Client: How does a nanobody grip a surface where leucines lie among charged side chains, covering the greasy parts without stranding a charge? My target is a bacterial TrmB N-terminal domain-containing transcription regulator.

Target: MTNNCGLFQRKKPITTDYDRLPFEEKEILLYLLDNEKISRKEVLGLLGVKETKAKELFNSLIKKGLIERKGKGRSTYYVLKNGDSNE

Starting nanobody: EVQLVESGGGLVQAGGSLRLSCAASGFTSYILFDTWYRQAPGKEREWVAAISDDGITRYADSVKGRFTISRDNSKNTVYLQMNSLKPEDTAVYYCNVWSLDSSGRNRQYWGQGTQVTVSS

The two are predicted to dock like this:
């Protein structure tokens, strides 16, 4: 559906390679705004996706500098990553 | 250069209302979220509300039903309408913008903050 009410002019770069963040990635970030951390198991419950998809989502968010991985092995969890800032 | 300027803070009686503004300038990249955080004395900064590029809003449980985040793209300004204010809402409120640059990397920007004081 084309949504004229959804135009966010300042958020659309001119480049042809810009991408909107996929819904699943936005949901993970929205969860992390209200929670300190998220695990793969929690993403399965949050989004109803399988382990392979959860791994893909986390890898994508890490590549974009939006989250970082913490812990090791079964203790692995993810947190929001501070990006570069105007501070 | 990106700049965020908050305004609208002040002193208000419990039960009252305030509307905070965050005027943005200098953005040349994709904005993913406009958010508000707050920090009370002696506490860690906490998230309050967010509005996504698609207009999806989310709120911390402590403010649901009382606060409303909105955005006016023609003015590059984000608002936080705060109703039914309580003394525990007393804090410095910060505007925070998340963007993605042309390489798809996250950039975050913060304003200077505006003080909100709610007296009982």

Consultant: Structures and binding changes here are all computed, not measured. Numbering is sequential along each chain, with no antibody scheme. Each mutant is compared with the parent sequence, the best design so far, and residues are the binder's unless I call them the target's.

Client: What does S29A/G55H do?

Consultant: It scores level with the parent sequence, which stays. Neither position, in CDR1 and CDR2 respectively, keeps a contact with the target before or after.

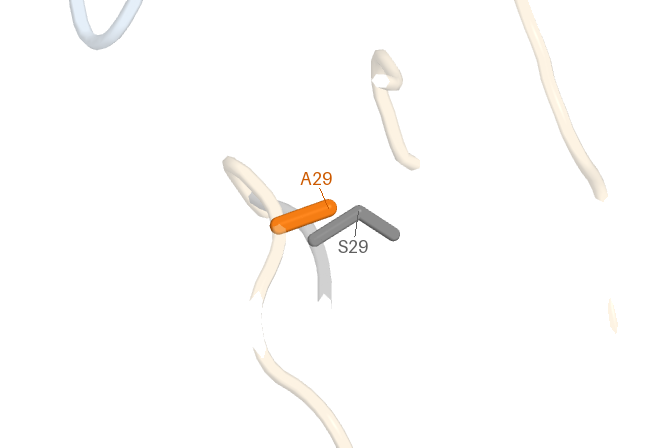
S29A, with the old side chain gray and the new orange; target residues, blue in close-ups, are too distant to appear. Only one of the repeated predictions is pictured each time, with dashes for its possible hydrogen bonds; some don't hold up in repeat predictions, and the text doesn't count them.

Client: And Y30F/F33M/G104D?

Consultant: This mutant is predicted to bind more tightly and becomes the parent sequence. The pose shifts: Phe30 rests on target Asp17 and Arg20 instead of Tyr18, and Met33 keeps target Leu30 but loses Leu29. In CDR3, where glycine grazed target Lys64, Asp104 forms a salt bridge with target Arg20. That pairing plausibly helps, though no mutation is isolated.

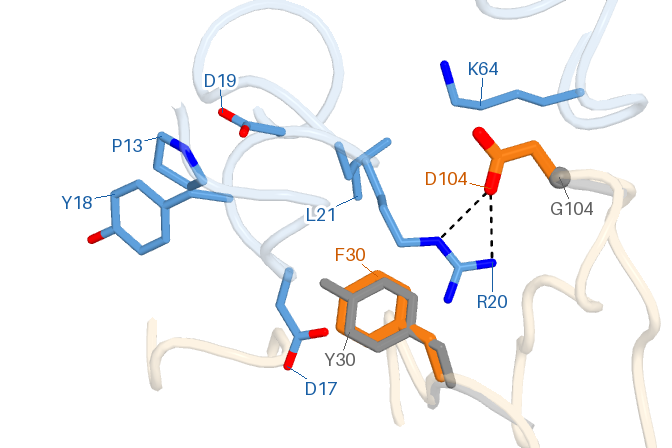
Y30F/G104D with target Asp17, Tyr18, Arg20 and Lys64.

Client: What about D53W/Y109N?

Consultant: It scores far below the parent sequence, with no reliable pose. Tryptophan cannot replace Asp53's salt bridge to target Lys26, and removing Tyr109, which lies against target Asn86, may also cost something.

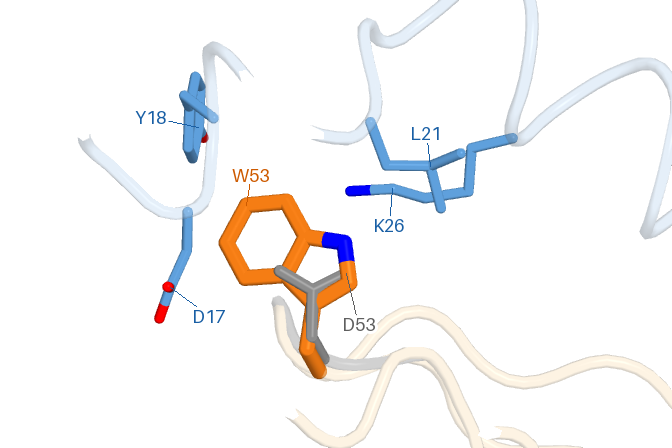
D53W overlaid on the parent pose, with target Leu21 and Lys26.

Client: F30Y/W98F/N106L?

Consultant: Predicted binding is much weaker, and the placement is uncertain. In the parent sequence, Phe30 meets target Asp17 and Arg20, Trp98 covers target Leu29, Leu33 and Leu80, and Asn106 hydrogen-bonds to target Lys64, backbone to backbone. A smaller ring at 98 may cover those leucines poorly.

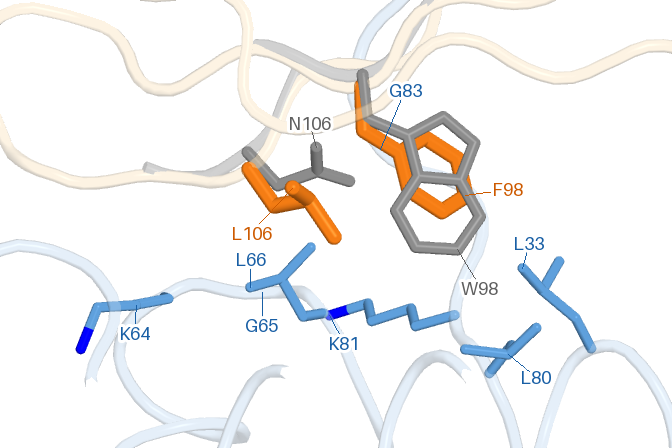
W98F/N106L overlaid on the parent pose, with target Leu33, Lys64 and Leu80.

Client: How does L32M/W98E/L100F fare?

Consultant: It scores far lower and has no dependable pose. Glutamate would put a charge against the leucines that Trp98 covers. Leu32's packing against target Leu21 and Leu66, and Leu100's against target Lys64, may suffer too.

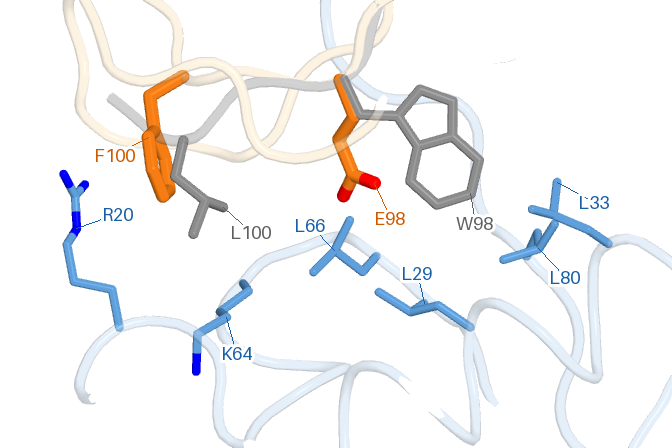
W98E/L100F overlaid on the parent pose, with target Leu29, Leu33 and Lys64.

Client: And F30Y/N106L/R107Y?

Consultant: This mutant is predicted to bind much more weakly, without a settled pose. Arg107 has no lasting contact to lose, so suspicion falls on the two mutations shared with F30Y/W98F/N106L. Leucine may fit poorly where Asn106 nestles against target Gly65 and Leu66.

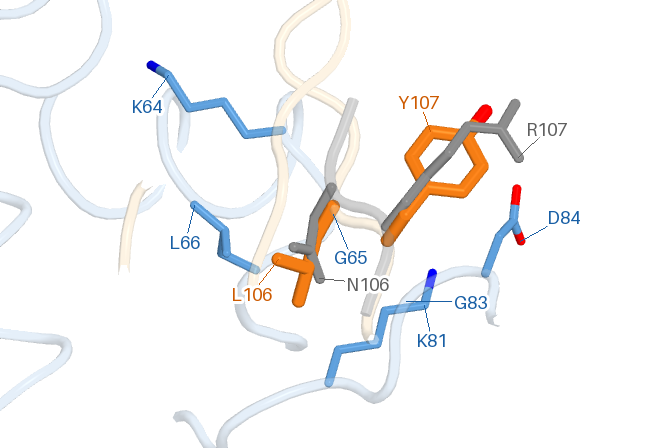
N106L/R107Y overlaid on the parent pose, with target Lys64, Gly65 and Leu66.

Client: What happens with L32I/S52G?

Consultant: It scores below the parent sequence. Ile32 still reaches target Leu21 and Leu66, but glycine gives up Ser52's contact with target Lys26. Nearby packing rearranges, with Met33 and Ile56 both leaving target Leu30, which may contribute.

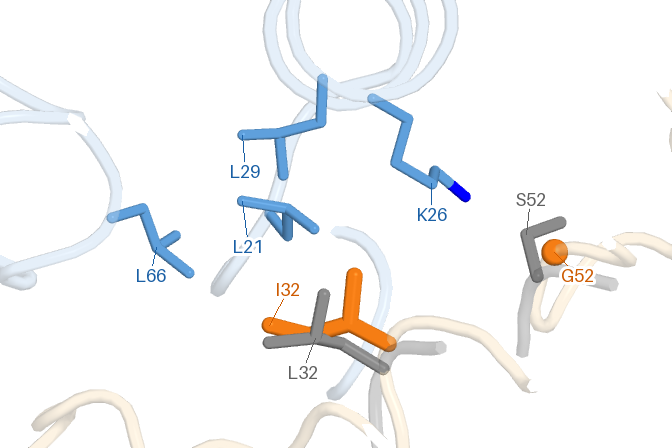
L32I/S52G with target Leu21, Lys26 and Leu66.

Client: L32M/R107N?

Consultant: Much weaker binding is predicted, and no trustworthy pose emerges. Flexible methionine may suit target Leu21 and Leu66 less well than branched leucine, although an indirect role for Arg107 remains possible.

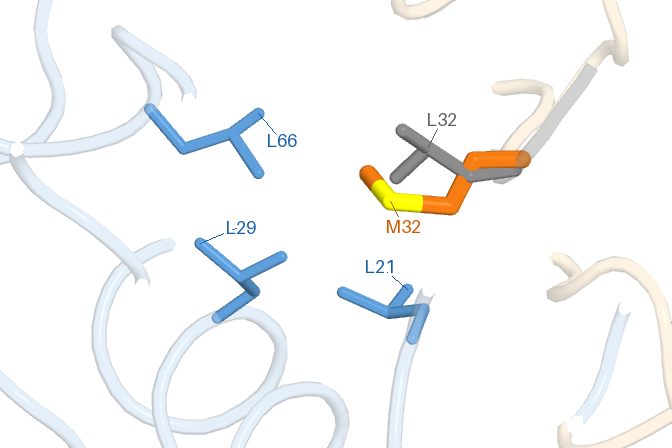
L32M overlaid on the parent pose, with target Leu21, Leu29 and Leu66.

Client: How about L32W/N106Y?

Consultant: It scores far below the parent sequence. Trp32 trades target Leu66 for Leu29, while Tyr106 keeps the backbone bond to target Lys64 and reaches target Leu21. The pose shifts, perhaps to accommodate the larger rings, and Trp98 loses target Leu33.

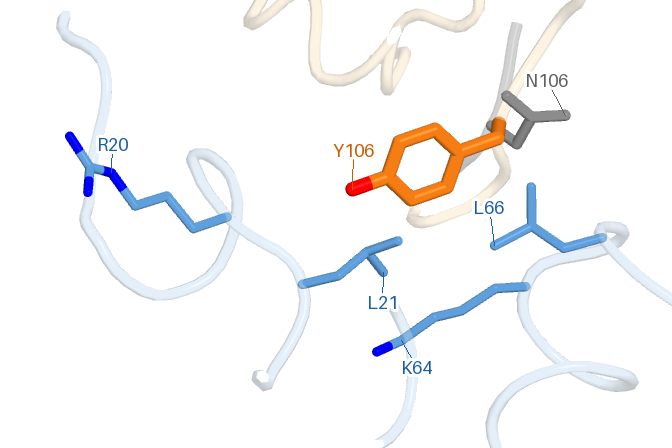
N106Y with target Leu21, Lys64 and Leu66, the parent binder overlaid on the new pose.

Client: And T35L/S52T?

Consultant: Tighter binding is predicted, and both mutations join the parent sequence. Thr35 has no stable contact, whereas Leu35 reaches target Leu33. Thr52 keeps serine's contact with target Lys26 and adds target Leu30. Either may help by covering more hydrophobic surface, even though Arg105 now approaches the similarly charged target Lys81.

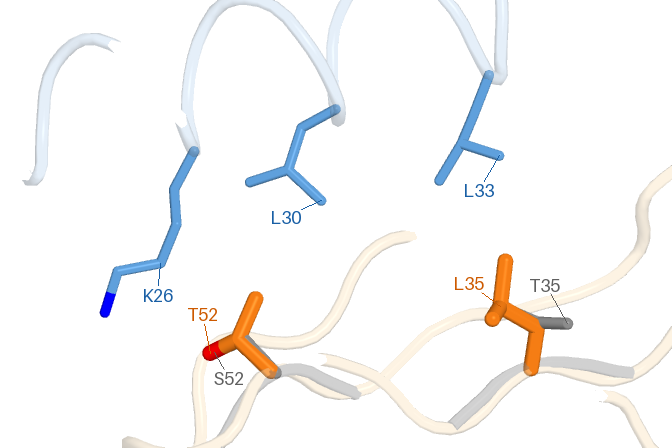
T35L/S52T with target Lys26, Leu30 and Leu33, the previous binder overlaid on the new pose.

Client: What does F30Y/W98L do?

Consultant: It is predicted to bind more weakly. Trp98 now spans target Leu29, Leu33, Leu66 and Leu80; leucine retains only Leu66, suggesting that the broad ring matters. The pose also moves, and Tyr30 keeps target Arg20 but loses Asp17.

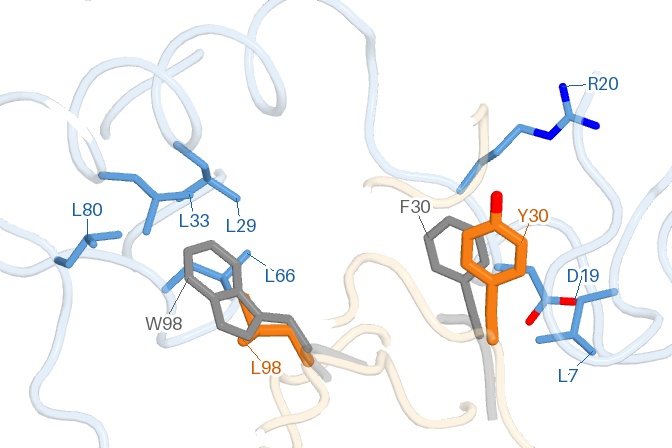
F30Y/W98L with target Arg20, Leu29, Leu33, Leu66 and Leu80.

Client: M33Y/D54A/D104G?

Consultant: This mutant scores far below the parent sequence and cannot be placed confidently. It removes the carboxylates that pair with target Lys26 and Arg20, a likely cost, and puts a bulkier residue where Met33 meets target Leu30.

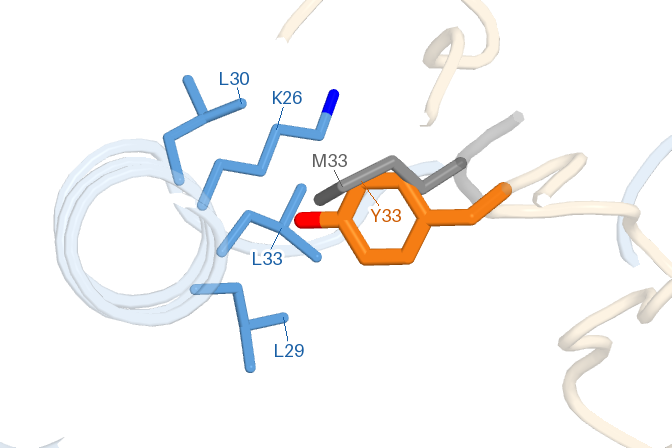
M33Y with target Lys26, Leu29, Leu30 and Leu33.

Client: What about L32S/D54F/R105Q?

Consultant: Predicted binding is weaker. Ser32 only brushes target Leu21 and Lys26, giving up leucine's packing, and Phe54 cannot form the salt bridge to target Lys26. Gln105 keeps the hydrogen bond to target Lys63's backbone and removes the repulsion from target Lys81, but any benefit appears outweighed.

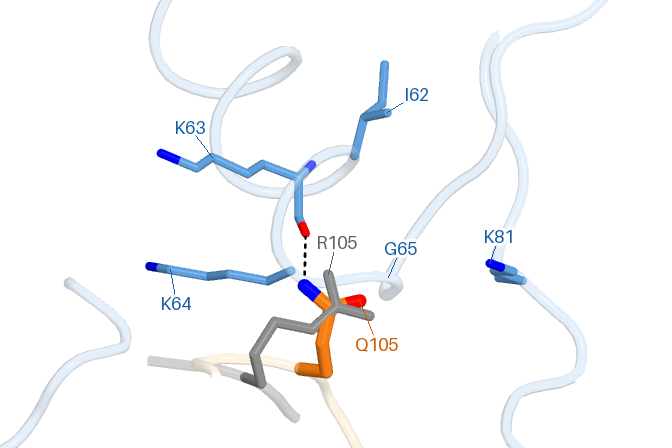
R105Q with target Lys63 and Lys81.

Client: And F30Y/M33F/W98L?

Consultant: It scores below the parent sequence. Phe33 extends beyond target Leu30 to Lys26, Leu29 and Leu33, while Tyr30 exchanges target Asp17 for Lys12. Leu98 again holds only target Leu66, and the wider packing at 33 apparently cannot offset F30Y/W98L.

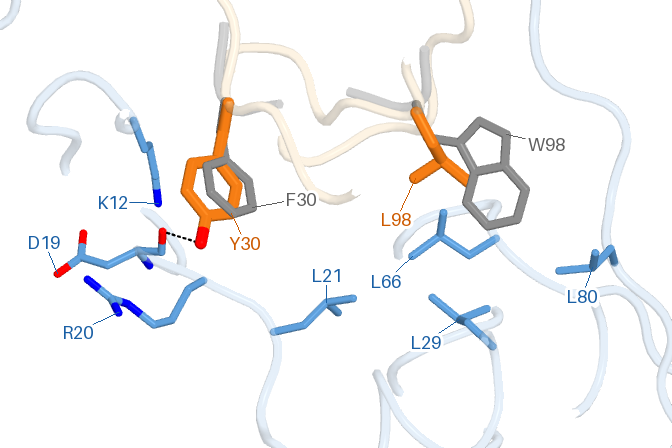
F30Y/W98L with target Lys12, Arg20 and Leu66.

Client: How does I56F/L100H fare?

Consultant: It is predicted to bind far more weakly. Ile56 only skims target Leu30, but Leu100 lies against target Arg20 and Lys64, and neither replacement holds a contact. The pose shifts, breaking the bonds from Asp101 and Asp104 to target Arg20 and from Asn106 to target Lys64. Leu100 may therefore help seat CDR3.

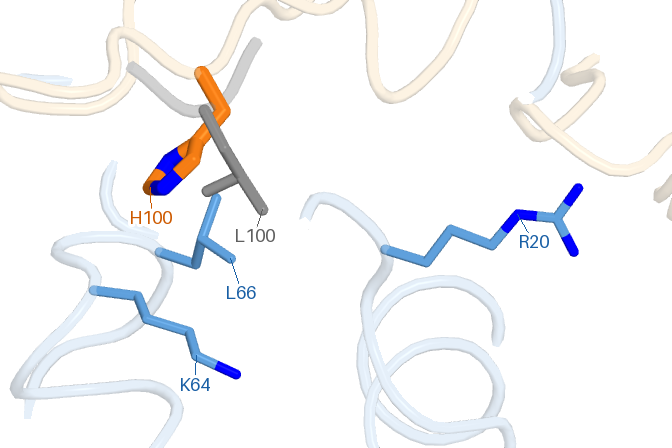
L100H with target Arg20, Lys64 and Leu66.

Client: M33K/D54S/N106M?

Consultant: It scores far lower, with no reliable pose. Lysine would bring charge to Met33's place beside target Leu30, serine forfeits the salt bridge to target Lys26, and methionine replaces Asn106 beside target Gly65 and Leu66. Their effects cannot be separated.

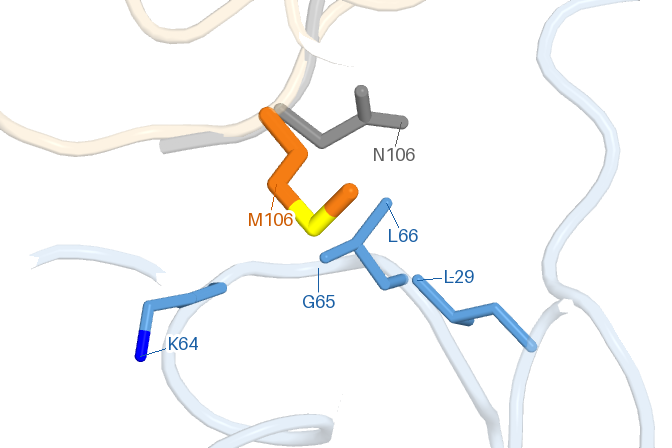
N106M overlaid on the parent pose, with target Lys64, Gly65 and Leu66.

Client: Which design comes out best?

Consultant: The one carrying Y30F/F33M/T35L/S52T/G104D. It scores far above the start, with moderate confidence in its predicted interface.

Final sequence: EVQLVESGGGLVQAGGSLRLSCAASGFTSFILMDLWYRQAPGKEREWVAAITDDGITRYADSVKGRFTISRDNSKNTVYLQMNSLKPEDTAVYYCNVWSLDSSDRNRQYWGQGTQVTVSS

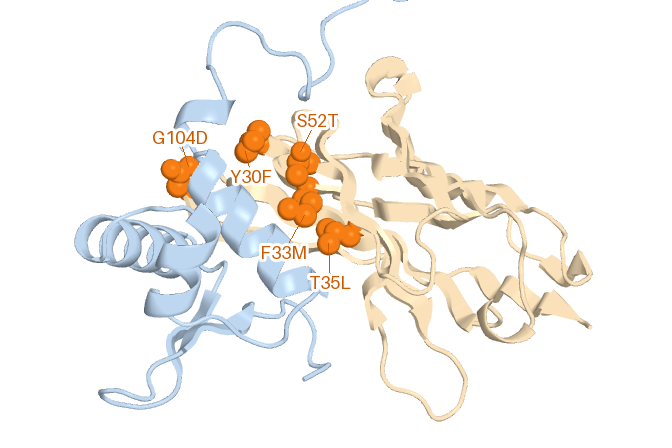
The final complex, with the target pale blue, the binder pale orange and the mutated side chains as orange spheres.

Client: What does this target want from a binder?

Consultant: The predictions favor hydrophobic cover for its leucines: a broad tryptophan at 98, leucines at 32 and 35, methionine at 33 and threonine at 52. Around that patch they favor complementary charges, with Asp53 and Asp54 on target Lys26, Asp104 on target Arg20, and the unvaried Arg58 on target Glu27. Phe30 and Leu100 both rest against target Arg20, while compact Asn106 lies along target Lys64 to Leu66.

They disfavor mutants that shrink Trp98, put charge against the leucines, remove those aspartates, or replace Leu32, Leu100 or Asn106. Because every mutant combines mutations, each single-position preference remains an inference.